# Side-chain changes in a minibinder against an EthD domain-containing protein

The target was an EthD domain-containing protein from leotiomyceta.

Target sequence: MPSQRVVVQVIYPTSSTSKFSMDYYLNHHIPLVKSRWGHQGLQSWTVTAGVKDTGYDVQATMVWKDMEAFTNAKDVDEVRADIKNFTDVTPYRWVGLLVDQEELGDSAN

Starting binder sequence: EDLYEKFFRQVLKELEDFKAEQVLEWMDDGKIYIIAFFKDGSSIPFVVPIKDLKNLDKLIEKFKKKVKKLQEKLKKKN

The predicted pose of the binder on its target:
Amino acid sequence: MPSQRVVVQVIYPTSSTSKFSMDYYLNHHIPLVKSRWGHQGLQSWTVTAGVKDTGYDVQATMVWKDMEAFTNAKDVDEVRADIKNFTDVTPYRWVGLLVDQEELGDSAN
Amino acid sequence: EDLYEKFFRQVLKELEDFKAEQVLEWMDDGKIYIIAFFKDGSSIPFVVPIKDLKNLDKLIEKFKKKVKKLQEKLKKKN
């Protein structure tokens, strides 16, 4: 069966009651995610700060080797329990198939 | 135990079998919202109270029935 990579986008909407802690997120949460999921099929991630007045603070985009790896990943409770340390909102998630991907900048040099 | 994550992961497994292209998921006002989008432009909305997670097997079965009904409807339109 061909492997189909999946994209998981985690969107943290702006909270009226608390501020997203980018320092904690980048320096503690992301290292935790890498240590727990990096050997379980998580292949890459991108962290995007929300443009002013768009309604979200941060979007994290993960690429997983396939849907089974994402849905069967272990240590999910530990990773999710860490969310309270950088935000008080429950994130939105988009999950979809990685149909195409290309990076032009570095290869053009 | 994270019953919400168990539910979401099972939802994704069911939707993969039906070739869903995208899934949007969030929680608001004590409810779980899941919308699956399919290649033909159709979608399946599934909205349930978070408290229904206390009977996870029943909730999963309700979701399976809704997806199956949509699949049967799409086959009839071909």
């Amino acid at each position: 069966m061909p492997s189909q990579r999946v994209v998981v986008q985690v969107i943290y909407p702006t909270s009226s009651t608390s501020k997203f802690s980018m320092d904690y997120y980048l320096n503690h949460h992301i290292p935790l995610v890498k240590s727990r999921w990096g050997h379980q099929g998580l292949q890459s991630w991108t962290v995007t700060a929300g443009v002013k007045d768009t309604g979200y603070d941060v979007q994290a985009t993960m690429v997983w080797k396939d849907m089974e790896a994402f849905t069967n990943a272990k240590d999910v409770d530990e990773v999710r329990a860490d969310i309270k340390n950088f935000t008080d909102v429950t994130p939105y998630r988009w999950v979809g198939l990685l149909v195409d991907q290309e990076e032009l900048g570095d290869s053009a040099n | 135990e994270d019953l919400y994550e168990k539910f979401f992961r099972q939802v994704l497994k069911e939707l993969e079998d039906f070739k869903a292209e995208q899934v949007l998921e969030w929680m608001d006002d004590g409810k779980i919202y899941i919308i699956a989008f399919f290649k033909d432009g159709s979608s399946i909305p599934f909205v349930v109270p978070i408290k229904d997670l206390k009977n996870l097997d029943k909730l999963i079965e309700k979701f399976k029935k809704k997806v199956k009904k949509l699949q049967e409807k799409l086959k009839k339109k071909n």

All structures and binding changes described here were computed predictions, not laboratory measurements.

## D2E, L12F and V23L

Binder D2 formed a salt bridge with target R80, near D77. L12, in the binder's first helix, packed against target M67, F70, T71 and V95, while V23, in its first strand, shared backbone hydrogen bonding with V95.

This mutant was predicted to bind less tightly than the parent sequence, which was kept. No reliable pose emerged. Phenylalanine may have crowded the site of L12, but that change was not tested alone.

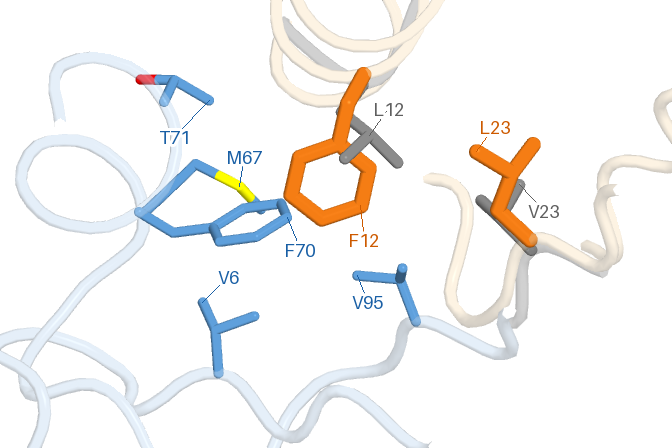
L12F and V23L near target M67, F70, T71 and V95, with old side chains gray, new ones orange and target residues blue. Dashes in these pictures mark polar contacts in a single prediction; a bond that most other predictions lack is treated as absent in the text.

## K13F

K13, in the first helix, lay against target T71 and hydrogen-bonded to N72.

Per the model, K13F probably lowered affinity, and it was dropped. The mutant could not be placed confidently. Phenylalanine's ring cannot replace lysine's hydrogen bond, a plausible cause.

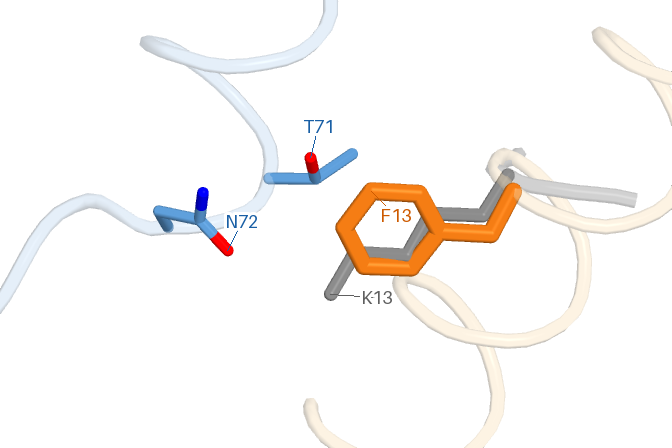
K13F beside target T71 and N72.

## Q22S, W26Y and K73M

In the first strand, Q22 rested on target W94 and W26 on target Y92. Binder K73, in the third helix, had no consistent target contact.

The variant behaved as an improved binder in the prediction and became the parent sequence. S22 and Y26 kept the same partners, and M73 still made no lasting contact. Smaller side chains may have suited the strand, though the contacts did not single out any change.

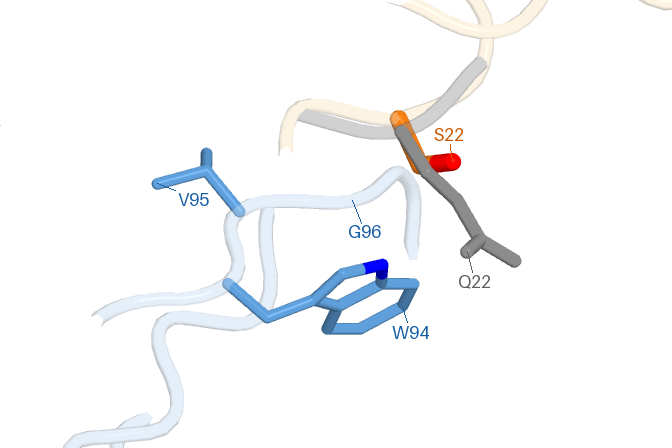
Q22S beside target W94, V95 and G96.

## D2W, V23W and Y26V

D2 paired with target R80, V23 bonded to the backbone of target V95, and Y26 packed against target Y92.

With these changes, the modelled association deteriorated sharply, and the parent sequence stayed. No dependable pose was found. A lost charge, added bulk at 23 or the missing ring at 26 could each have contributed.

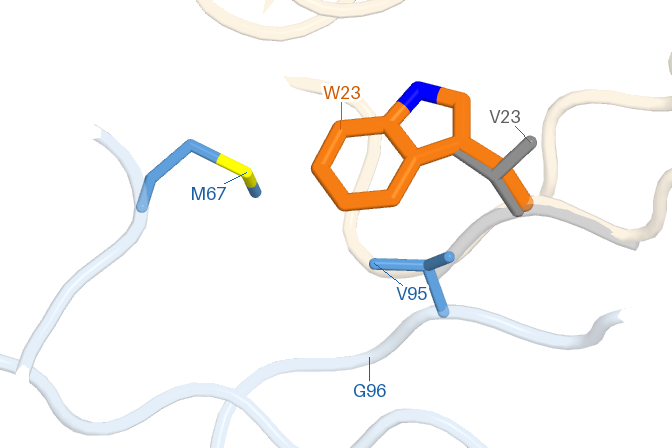
V23W near target M67, V95 and G96.

## E16N, S22P and V23I

E16, in the first helix, touched target M67. S22 and V23 lay along target W94 and V95.

For this mutant, predicted affinity declined, so it was discarded. Its pose was uncertain. Proline lacks a backbone NH and restricts backbone shape, so it may have distorted the pairing strand.

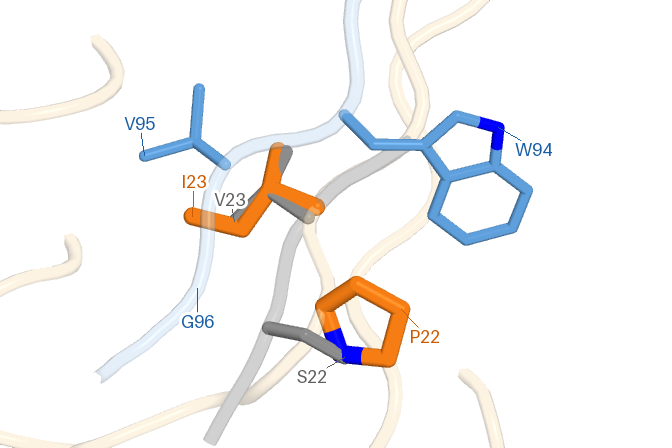
S22P and V23I along target W94, V95 and G96.

## F8S, A20K and E25T

F8, in the first helix, packed against target R93 and V95. E25 held R93 through backbone bonding, packing and a salt bridge. Loop residue A20 had no regular contact.

The computed complex was weaker than that of the parent sequence, which remained in place. S8 hydrogen-bonded to R93, K20 grazed target L97, and T25 kept only the backbone bonding. Among other shifts, binder K6 gained a salt bridge to target D77 and E16 left M67. The new polar contacts apparently could not offset the lost packing and charge pairing.

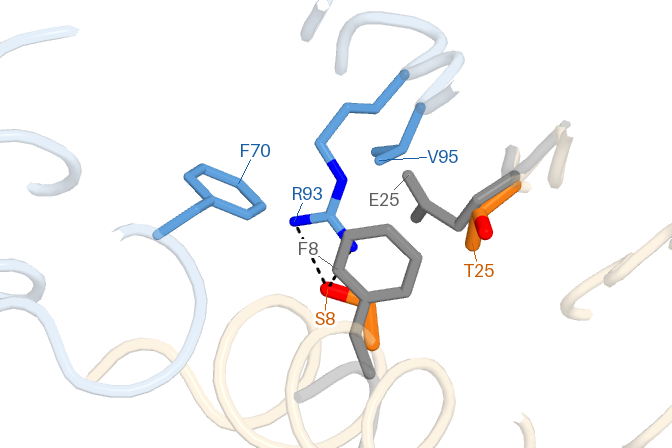
F8S and E25T near target F70, R93 and V95.

## E16R, S22P and Y26F

E16, S22 and Y26 packed against target M67, W94 and Y92, respectively.

According to the model, this combination probably lowered affinity greatly, and it was not kept. No trustworthy pose resulted. Proline was again a suspect, although the charge reversal at 16 or the lost hydroxyl at 26 might also have mattered.

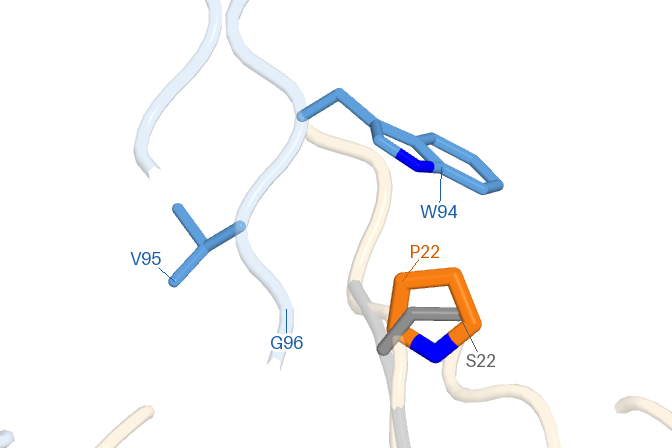
S22P beside target W94, V95 and G96.

## E21L, D28E and K76A

E21, in the first strand, only brushed target V95, G96 and L97. Binder D28 and K76 made no persistent contact.

The variant was predicted to bind about as well as the parent sequence, which was retained. L21 packed against L97, E28 hydrogen-bonded to target Y92, and A76 stayed out of contact. These additions brought no evident net benefit.

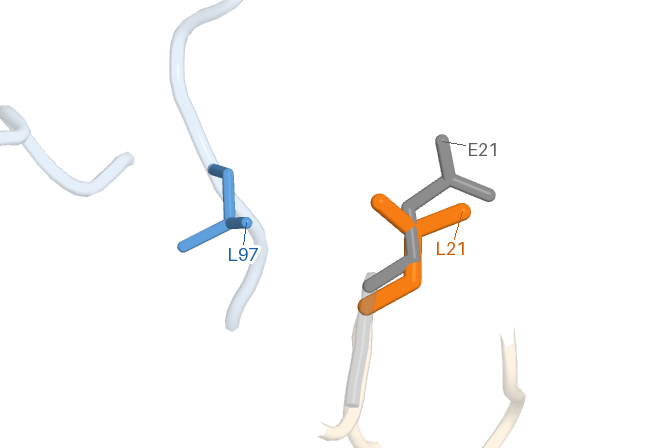
E21L beside target L97.

## E5D

E5, in the first helix, packed against target V76 and R80 and formed salt bridges with R80 and R93.

With E5D, the predicted association seemed to deteriorate, so glutamate stayed. D5 preserved the salt bridges and R80 packing but no longer reached V76. Aspartate is one methylene shorter, suggesting that length mattered as well as charge.

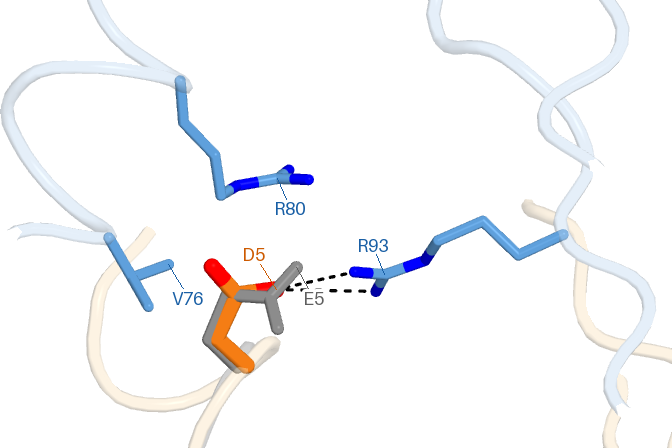
E5D among target V76, R80 and R93.

## F8L

The ring of F8 lay against target R93 and V95.

For the F8L mutant, computed affinity fell, and phenylalanine was kept. The binding pose was unresolved. Leucine is also hydrophobic, but it probably could not replace a broad aromatic face against the arginine.

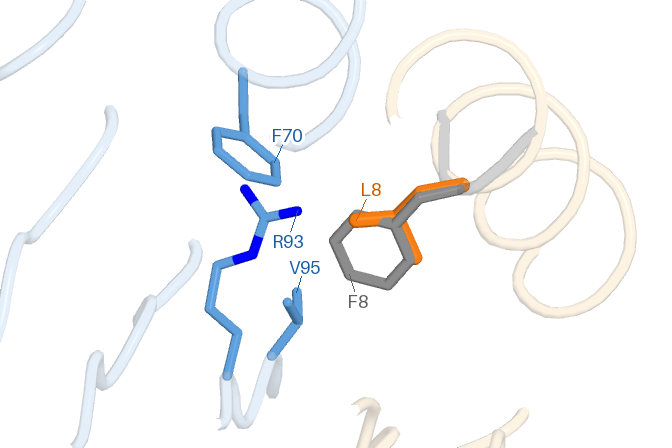
F8L near target F70, R93 and V95.

## E5N, E21L and Y26I

E5 bridged target R80 and R93, E21 skimmed the target around L97, and Y26 rested on target Y92.

This mutant was predicted to bind far less tightly than the parent sequence and was set aside. It had no convincing pose. Since E21L had appeared in a neutral mutant, losing the charge at 5 or the ring at 26 seemed likelier causes.

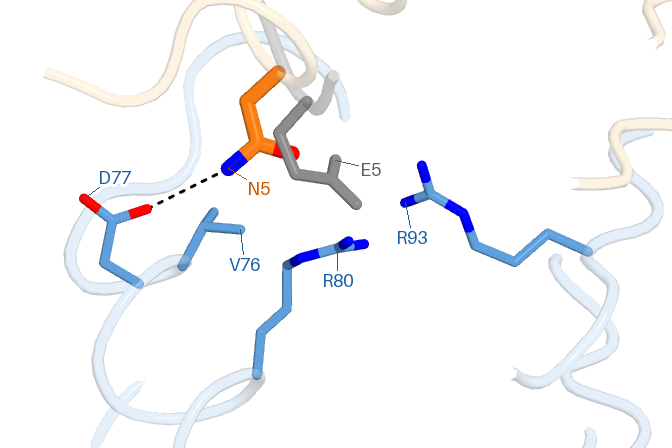
E5N near target V76, D77, R80 and R93.

## E21H

E21 made only glancing contact with target V95, G96 and L97.

Per the model, E21H probably reduced affinity, and it was not adopted. H21 still brushed G96 and L97. So small a difference in contacts did not explain the result.

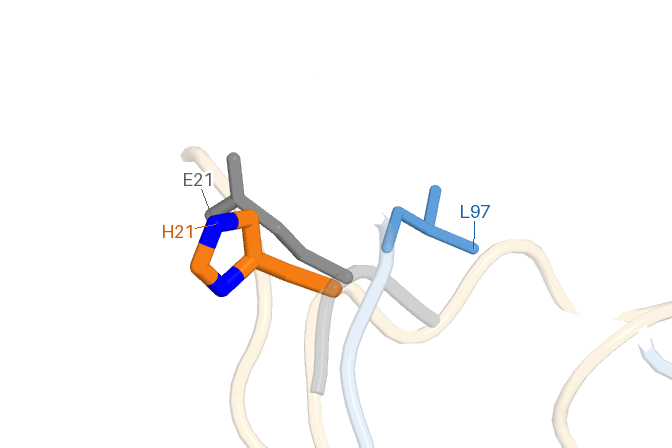
E21H beside target L97.

## E1M

E1, at the binder's N-terminus, made faint contact with target D77.

Variant E1M behaved as an improved binder in the model and became the parent sequence. M1 packed against target V76 and made a backbone hydrogen bond to D77. Binder R9 gained packing and hydrogen bonding with target F70, though it also neared the like-charged R93. Replacing an acid near D77 with a hydrophobic side chain likely eased repulsion and helped cover V76.

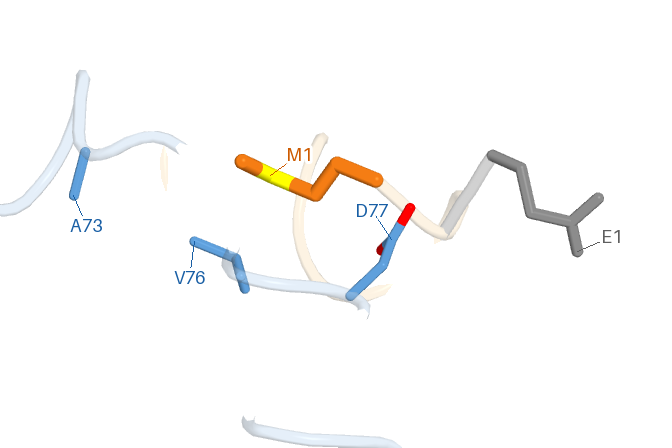
E1M near target A73, V76 and D77, with the old binder laid onto the new pose.

## F8K, E16M and L24Y

F8 packed against target R93 and V95, E16 against M67, and L24, in the first strand, against W94.

With these changes, the predicted association weakened severely, and the parent sequence was kept. No firm pose emerged. Lysine at 8 removed the ring and could have repelled R93, though the other changes may have shared the blame.

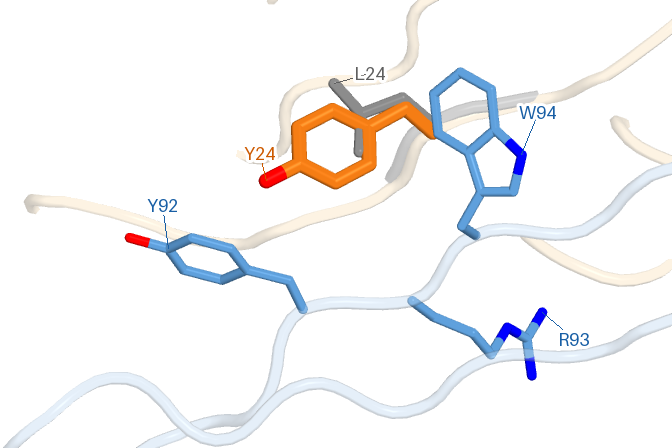
L24Y beside target Y92, R93 and W94.

## D2N, E5Y and S22I

D2 made a backbone hydrogen bond to target D77 and a salt bridge with R80. E5 engaged target V76, R80 and R93, and S22 touched W94.

For this mutant, expected affinity dropped steeply, so it was rejected. Its placement was unreliable. Removing both acids facing the target's arginines was a likely contributor.

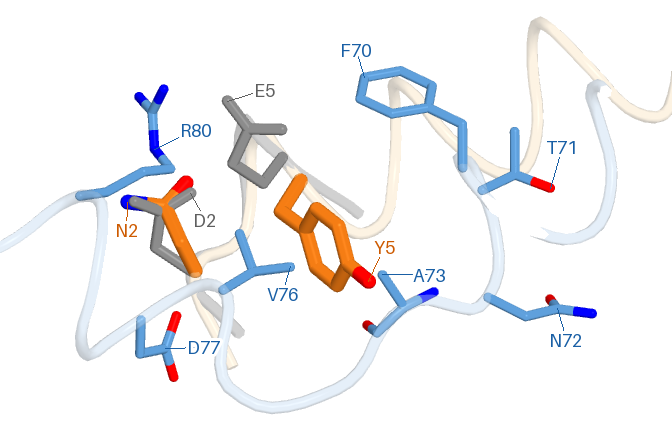
D2N and E5Y near target V76, D77 and R80, with the variant laid onto the earlier design's pose.

## Y33H, I50L and K62E

Y33 sat in the binder's second strand, I50 in its second helix and K62 in its third. None touched the target consistently.

The modelled complex was tighter than that of the parent sequence, and all three changes were carried forward. The new residues also lacked steady contacts, and D2 lost its salt bridge with target R80. The contacts did not explain the gain, which may have arisen within the binder's own fold.

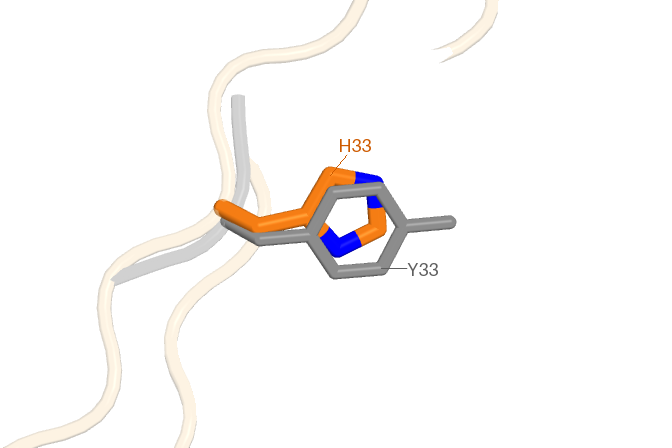
Y33H, with no target residue close enough to be drawn.

## Y4E, E5D and E21L

Y4, in the first helix, grazed target R80, T90 and R93. E5 engaged V76 and both arginines, while E21 now shared backbone hydrogen bonding with target L97.

Per the model, these changes probably lowered affinity, and they were not kept. E4 formed salt bridges with R80 and R93, D2 regained its bridge to R80, and L21 preserved the backbone bonding. Binder F8 and M27 gained packing on target V95 and T90, respectively. However, D5 again lost V76, and the added contacts apparently did not compensate.

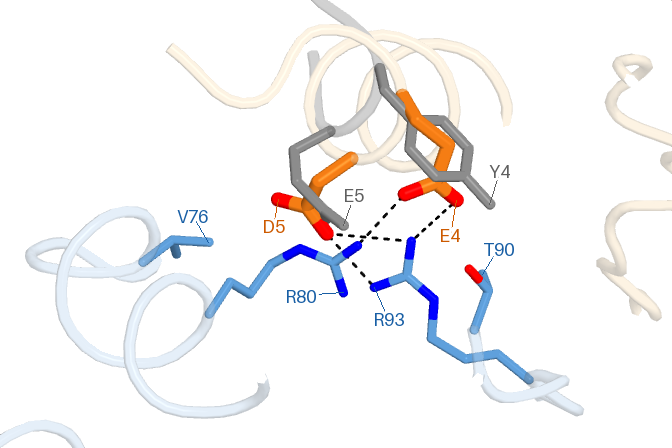
Y4E and E5D near target V76, R80, T90 and R93.

## The final design

The best design carried E1M, Q22S, W26Y, Y33H, I50L, K62E and K73M. It was predicted to bind far better than the starting binder, with a confidently modelled interface.

Final sequence: MDLYEKFFRQVLKELEDFKAESVLEYMDDGKIHIIAFFKDGSSIPFVVPLKDLKNLDKLIEEFKKKVKKLQEMLKKKN

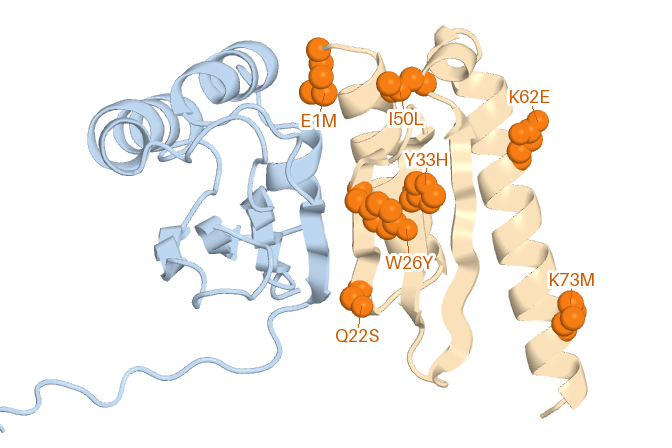
The final complex, with the target pale blue, the binder pale orange and side chains that differ from the start as orange spheres.

## What this target wants from a binder

The predictions favored a strand paired with the target's backbone, with binder E21, V23 and E25 bonding to L97, V95 and R93. S22 and L24 rested on target W94, Y26 met Y92, and the acid of E25 paired with R93. Every mutant with proline at 22 or a larger residue at 23 fared worse, though always alongside other changes.

Along the first helix and N-terminus, single changes favored methionine over glutamate at 1, a full-length glutamate at 5 to reach target V76 as well as R80 and R93, an aromatic ring at 8, and hydrogen-bonding lysine at 13 beside N72. Binder R9 and L12 covered target F70 and T71, with L12 and E16 reaching M67.

The predictions argued against shortening E5, replacing F8 with leucine, or placing phenylalanine at 13 or histidine at 21. Extra salt bridges did not ensure better predicted binding when packing elsewhere was lost.